The target is an SRPBCC domain-containing protein from Alphaproteobacteria.

Target sequence: MTIRWLDGFEPANSPVHVVNRIETVTDPQLVWRRLIRAADWPLIYANANKVKIEGGGADLFAGAHFTWRTFGVALKTRVTEFEPETRIAWLAESTGVRAYHAWLITPRNGGGCTILTEETQHGLVARVGRRLFPDRMERWHQKWLEALAA

Starting minibinder sequence: KLTEEKLDKFEERFQEAAKEYAKENGIYSDDSEDIFEAYMASHPKDFEKMAKELEEEYGEDEDR

This is the structural model for those sequences.
Amino acid sequence: MTIRWLDGFEPANSPVHVVNRIETVTDPQLVWRRLIRAADWPLIYANANKVKIEGGGADLFAGAHFTWRTFGVALKTRVTEFEPETRIAWLAESTGVRAYHAWLITPRNGGGCTILTEETQHGLVARVGRRLFPDRMERWHQKWLEALAA
Amino acid sequence: KLTEEKLDKFEERFQEAAKEYAKENGIYSDDSEDIFEAYMASHPKDFEKMAKELEEEYGEDEDR
Repeated sequence: MTIRWLDGFEPANSPVHVVNRIETVTDPQLVWRRLIRAADWPLIYANANKVKIEGGGADLFAGAHFTWRTFGVALKTRVTEFEPETRIAWLAESTGVRAYHAWLITPRNGGGCTILTEETQHGLVARVGRRLFPDRMERWHQKWLEALAA
Repeated sequence: KLTEEKLDKFEERFQEAAKEYAKENGIYSDDSEDIFEAYMASHPKDFEKMAKELEEEYGEDEDR
């Protein structure tokens, strides 16, 4: 099973591509609940803050719009893929950045799951940021995975 | 269109600004990411402003 990409955001067509993976004994249902509870992201992922879901509530859902900050950038974000306990993806936008961030949770035989997250980005800000800090996103996304997998 | 030279110039300008900010504010770190994050938190629009300035310069065709 692999990430499903939004047209134009495939890795081959994107100047920025980040891939992170973790295996865990934690049940896929619990990982899913932690992942979609975006209002609580700042409690488990230090690089996320000011999460506000349009319409209120704590959890993401199919087609949700939300705003948040990560890596010092304020993002307007829309959920574009939502398959409970399996897949979520969103398109985030700010000046000079368009980013597609996707997640895949795959149950393991014998219990637990693998969590795959990949992100592709376009735009001048994305290109320069990647050159300045070539591994920063991977290091932070791994911290996010560790929190989800705990 | 951006060339490697323009990206190099942007990178250099941003790093210089972030280092100047750190010195002025007593921020000492061996990790440039700490300095970068502190600068962006304090000057959230400077990165975007530098990007816009580069886009304006890039409006001329330099593919030859």

Every structure and outcome here reflects how a prediction model sees the interface, and none comes from a laboratory measurement.

## Variant 1: E56K

What does reversing a charge in the binder's third helix do? The starting design, the current lead, has no reliable placement on the target, so Glu56 has no known partners.

Result: Predicted binding is about the same. The Lys56 variant also lacks a dependable pose, and the mutation is dropped.

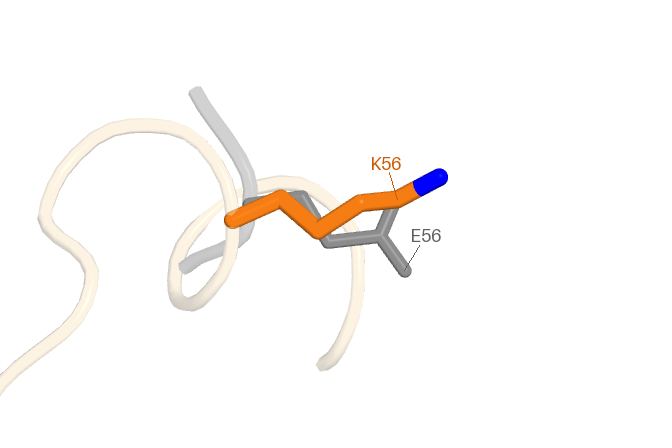
E56K, with the old binder overlaid on the new pose, the old side chain gray and the new one orange; target residues, otherwise blue, are too distant to appear. Here and below, any dashes link polar atoms that lie close in one sampled model; a bond that most other predictions lack is treated as absent in the text.

## Variant 2: L7Y

What if the binder's Leu7, in the first helix and without established contacts, becomes tyrosine?

Result: The variant is expected to be a weaker binder. The larger aromatic side chain may be harder to accommodate, but the pose is too uncertain to show this.

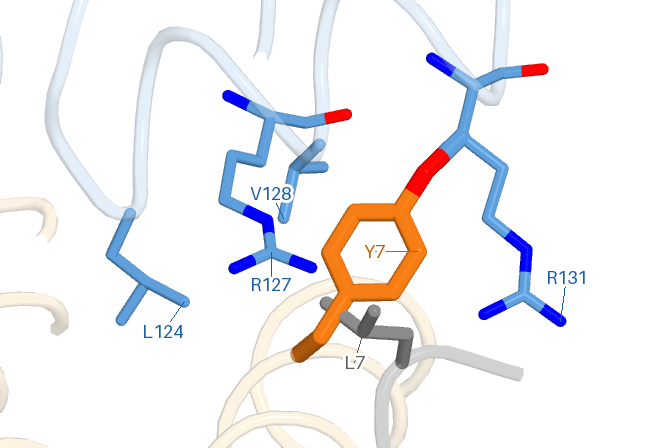
L7Y beside target Leu124, Arg127, Val128 and Arg131.

## Variant 3: S32P

How does proline fare in place of Ser32, a second-helix residue with no assigned partners?

Result: Expected binding hardly moves. Proline restricts the backbone, but the binder remains unsettled on the target and Ser32 stays.

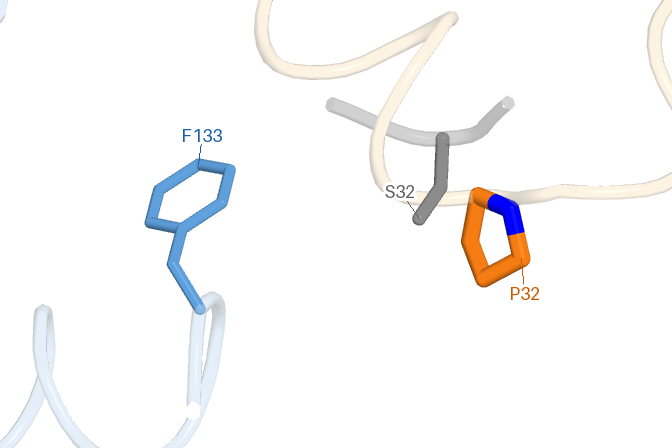
S32P near target Phe133.

## Variant 4: L2F

What happens when Leu2, at the start of the first helix and with no reliable contacts, becomes phenylalanine?

Result: The model expects neither a stronger nor a weaker binder. The added ring yields no clear docking arrangement and is not kept.

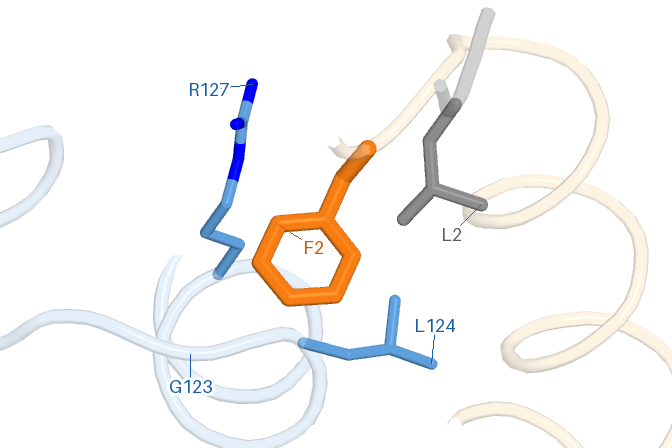
L2F with target Gly123, Leu124 and Arg127.

## Variant 5: E4Q

Does it matter if Glu4, in the first helix, becomes neutral glutamine? Its partners are so far undefined.

Result: A weaker binder is expected. Glutamine keeps roughly the same shape, which suggests that the charge matters, though no trustworthy pose confirms it.

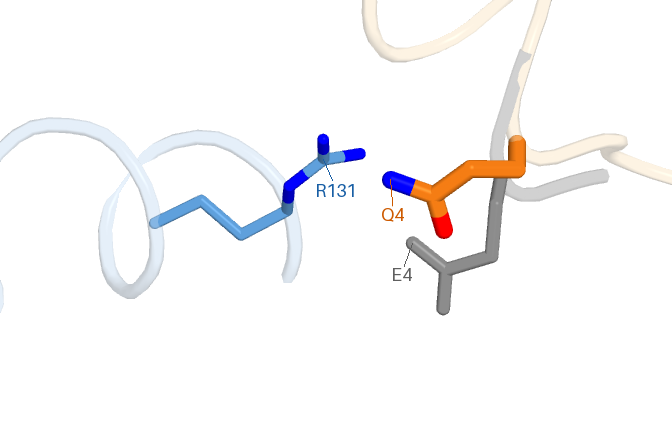
E4Q near target Arg131.

## Variant 6: E11D

What follows from shortening Glu11 to aspartate? This first-helix residue also has no dependable contacts.

Result: This variant is expected to be a weaker binder than the current lead. The charge is preserved, so reach or aspartate's poorer fit in helices may be responsible. The placement stays uncertain.

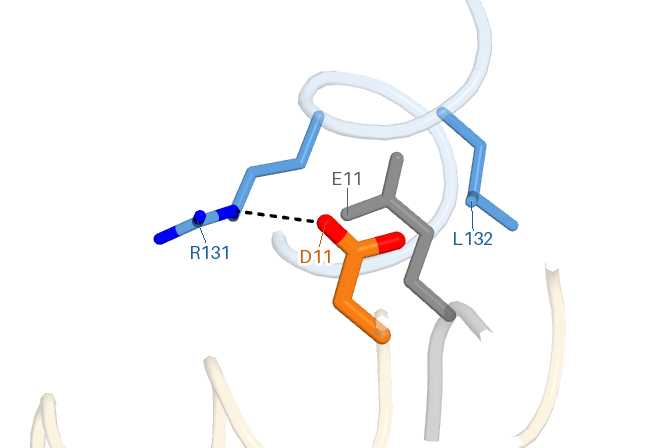
E11D with target Arg131 and Leu132.

## Variant 7: F14L

How does the design respond when leucine replaces Phe14, another first-helix residue without known partners?

Result: Predicted binding is essentially unchanged, and Phe14 is retained. As neither design docks convincingly, this says little about the ring's value in a settled interface.

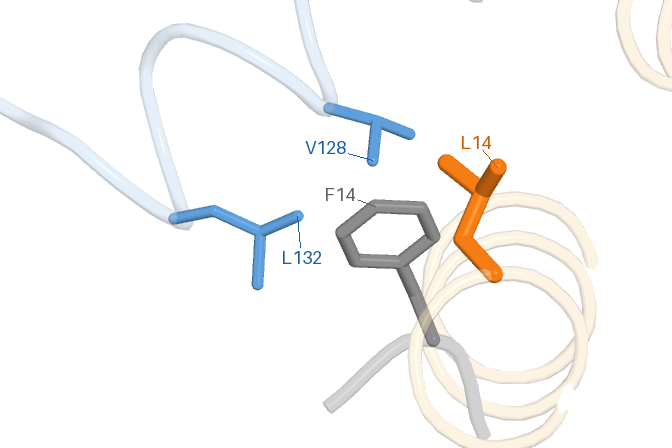
F14L beside target Val128 and Leu132.

## Variant 8: E4I

What if Glu4, still with no defined contacts, becomes hydrophobic isoleucine?

Result: The outcome is a design expected to be a weaker binder, again with no firm pose. Isoleucine and glutamine both remove the negative charge, a plausible common cause.

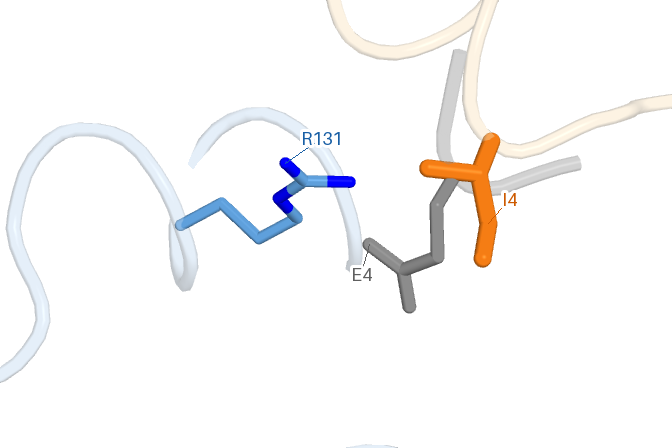
E4I near target Arg131.

## Variant 9: E55K

What is the effect of lysine at Glu55, a third-helix position whose partners are unresolved?

Result: The reversal is expected to make a weaker binder. With the placement still unclear, no contact accounts for it, and the starting design remains the current lead.

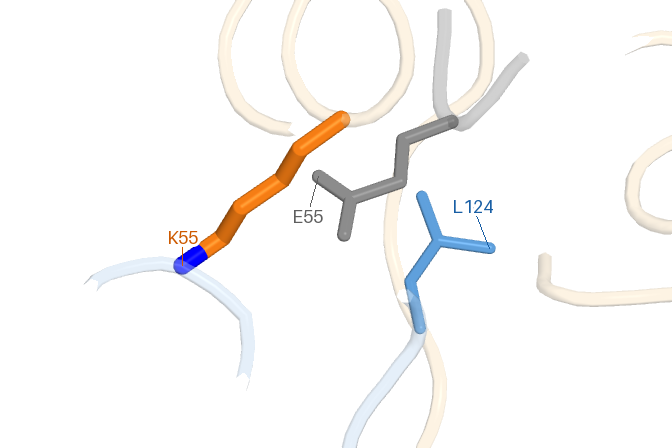
E55K near target Leu124.

## Variant 10: L7T

What happens if Leu7, which has no established contacts, becomes the smaller, partly polar threonine?

Result: The variant is expected to be a stronger binder and becomes the current lead. A credible pose emerges, with Thr7 resting against the target's Arg127, Val128 and Arg131. Since tyrosine does worse than leucine and threonine does better, a compact side chain probably lets the first helix sit close to this target helix.

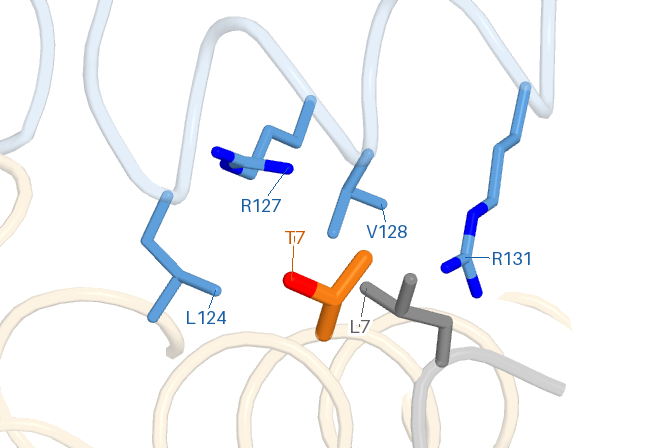
L7T with target Leu124, Arg127, Val128 and Arg131.

## Variant 11: E11D

How does aspartate at position 11 fare alongside Thr7? In the current lead, Glu11 lies against the target's Arg131 and forms a salt bridge with it.

Result: A much weaker binder is expected, and the pose is no longer reliable. Aspartate is one carbon shorter and may be unable to both pack against the arginine and pair with its charge, which would fit its earlier result too.

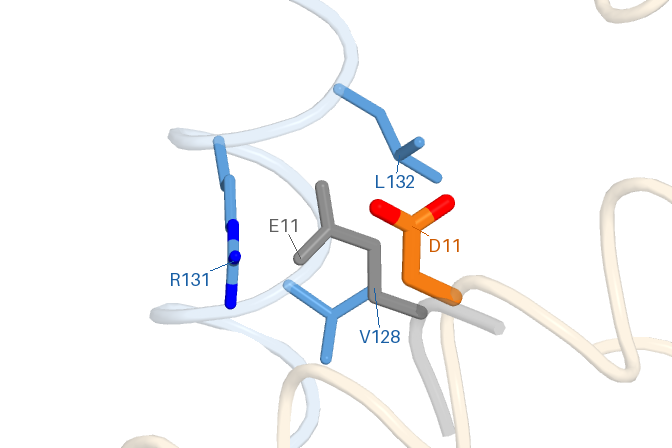
E11D with target Val128, Arg131 and Leu132.

## Variant 12: F47G

What if Phe47, in the binder's third helix, becomes glycine? Its ring contacts the target's Val125, Val128 and Leu132.

Result: The variant is expected to be a far weaker binder and has no convincing placement. Glycine leaves nothing to cover that hydrophobic patch, and its flexibility may also loosen the helix.

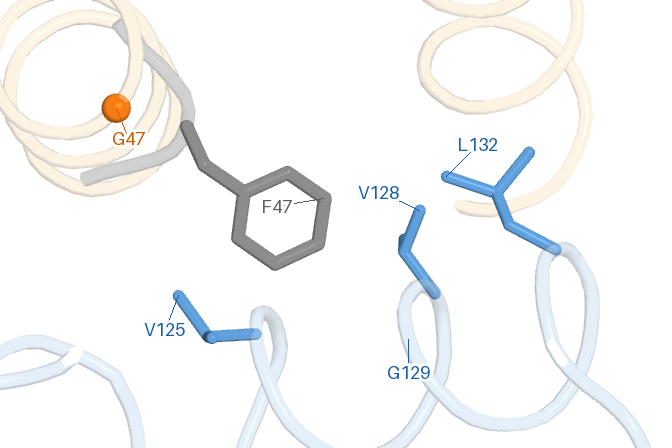
F47G, overlaid on the earlier design's pose, with target Val125, Val128, Gly129 and Leu132.

## Variant 13: E11W

What comes of putting tryptophan in place of Glu11, the binder residue that packs and pairs with the target's Arg131?

Result: The model expects a much weaker binder, with no settled pose. Tryptophan can stack on arginine, but it is bulky and cannot form a salt bridge. Together with the aspartate results, this suggests a need for both glutamate's charge and its length.

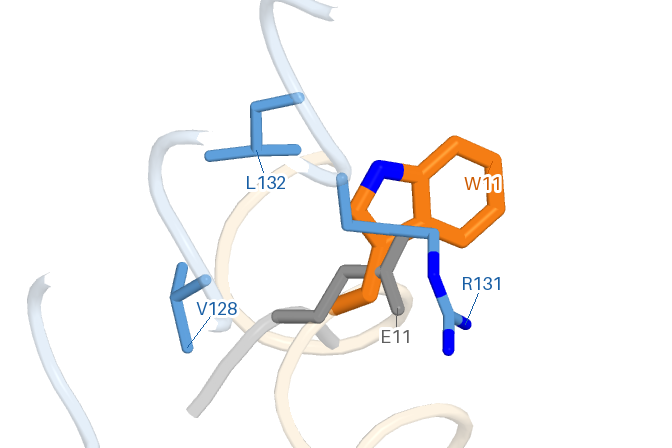
E11W with target Val128, Arg131 and Leu132.

## Variant 14: P44L

How does leucine do in place of Pro44? This loop residue, just ahead of the third helix, only grazes the target's Gly72.

Result: The change is expected to give a far weaker binder, and the docking becomes uncertain. So slight a contact does not explain the loss. Proline may instead shape the loop that positions Phe47.

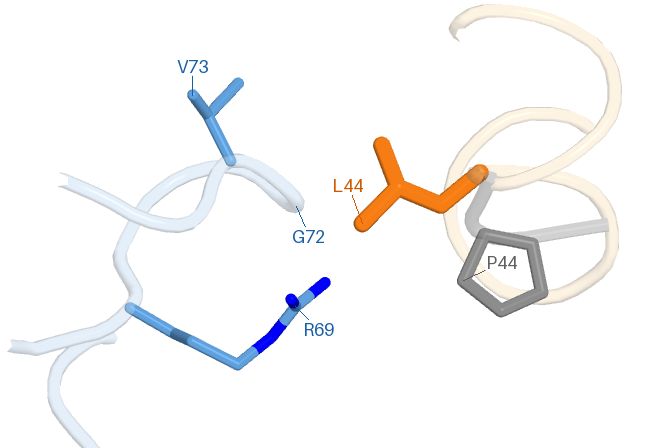
P44L, overlaid on the earlier design's pose, with target Arg69, Gly72 and Val73.

## Variant 15: R64V

What if the binder's last residue, Arg64, becomes valine? It sits in the tail, near the similarly charged Arg98 of the target.

Result: Expected binding stays about level, and Arg64 remains. Val64 removes the like-charge pairing and just brushes Arg98. Any repulsion may be small because a chain end can move freely in solvent.

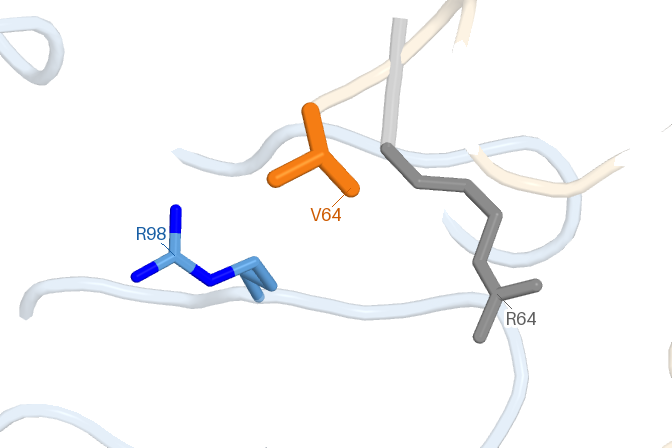
R64V near target Arg98.

## Variant 16: F10L

What happens when Phe10 becomes leucine? From the first helix, its ring lies against the target's Leu124, Val125 and Val128.

Result: This variant is expected to be a much stronger binder, and it takes over as the current lead, carrying L7T/F10L. Leu10 keeps Leu124 and Val128 but gives up Val125. Elsewhere, the binder's Glu11 now meets Val128, and its Glu48 reaches the target's Thr95. The smaller side chain probably preserves hydrophobic contact while letting the neighbouring residues settle closer.

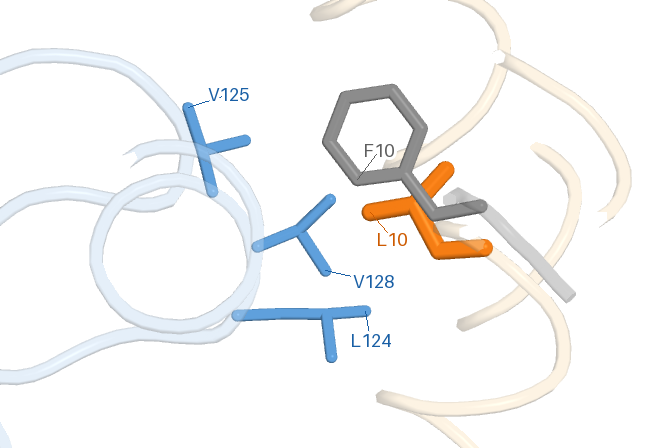
F10L with target Leu124, Val125 and Val128.

## Variant 17: E48Q

What does glutamine do in place of Glu48, a third-helix residue that rests on the target's Thr95?

Result: A stronger binder is expected, and the mutation is kept. Gln48 hydrogen-bonds to the target's Ser94 and the backbone of Thr95, and packs against Thr95 and Val125. The binder's Asp63 gains contact with Gly123 and a salt bridge to Arg127, while its Lys52 leaves Thr95. A neutral amide can donate as well as accept hydrogen bonds, and is probably easier than a charge to tuck beside Val125.

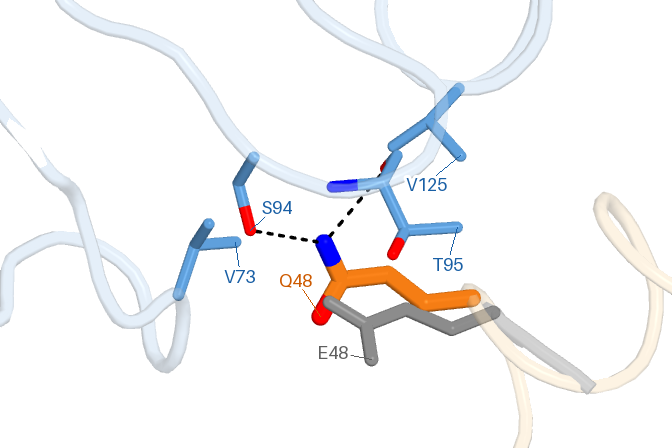
E48Q with target Val73, Ser94, Thr95 and Val125.

## What does this target want from a binder?

The best design overall carries L7T/F10L/E48Q. It is expected to be a far stronger binder than the starting design, and its interface is modelled with confidence.

Final sequence: KLTEEKTDKLEERFQEAAKEYAKENGIYSDDSEDIFEAYMASHPKDFQKMAKELEEEYGEDEDR

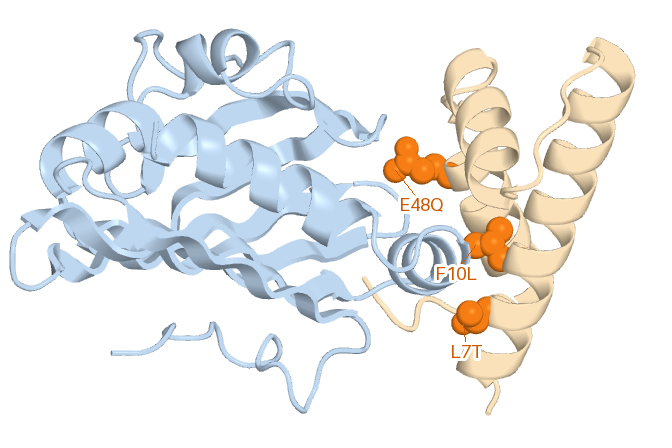
The final complex, with the target pale blue, the binder pale orange and the side chains that differ from the start as orange spheres.

The predictions favor well-fitted hydrophobic cover for the target helix running from Leu124 to Leu132. On the binder, that means compact threonine at position 7, leucine over phenylalanine at 10, and a substantial side chain such as Phe47 against the target's Val125, Val128 and Gly129. The binder's Phe14 and Phe36 cover Leu132, while Phe36, Glu37 and Met40 meet Phe133, though the second-helix contacts are untested by mutation.

Around this patch, the predictions favor acidic partners for the target's arginines. The binder's Glu4, Asp8 and Glu11 pair with Arg131, Asp63 with Arg127, and Glu33 with Arg139. The evidence is firmest for Glu11, and the Arg131 pairing may explain why both replacements of Glu4 fare poorly. Beside the target's Ser94 and Thr95, a neutral hydrogen-bonding glutamine is preferred at binder position 48.

The predictions argue against bulk at position 7, removing the charge at 4, shortening or enlarging Glu11, and stripping the side chain from 47. They also favor keeping Pro44, despite its minimal contact, and avoiding lysine in place of Glu55, which in the final model lies against the target's Leu124.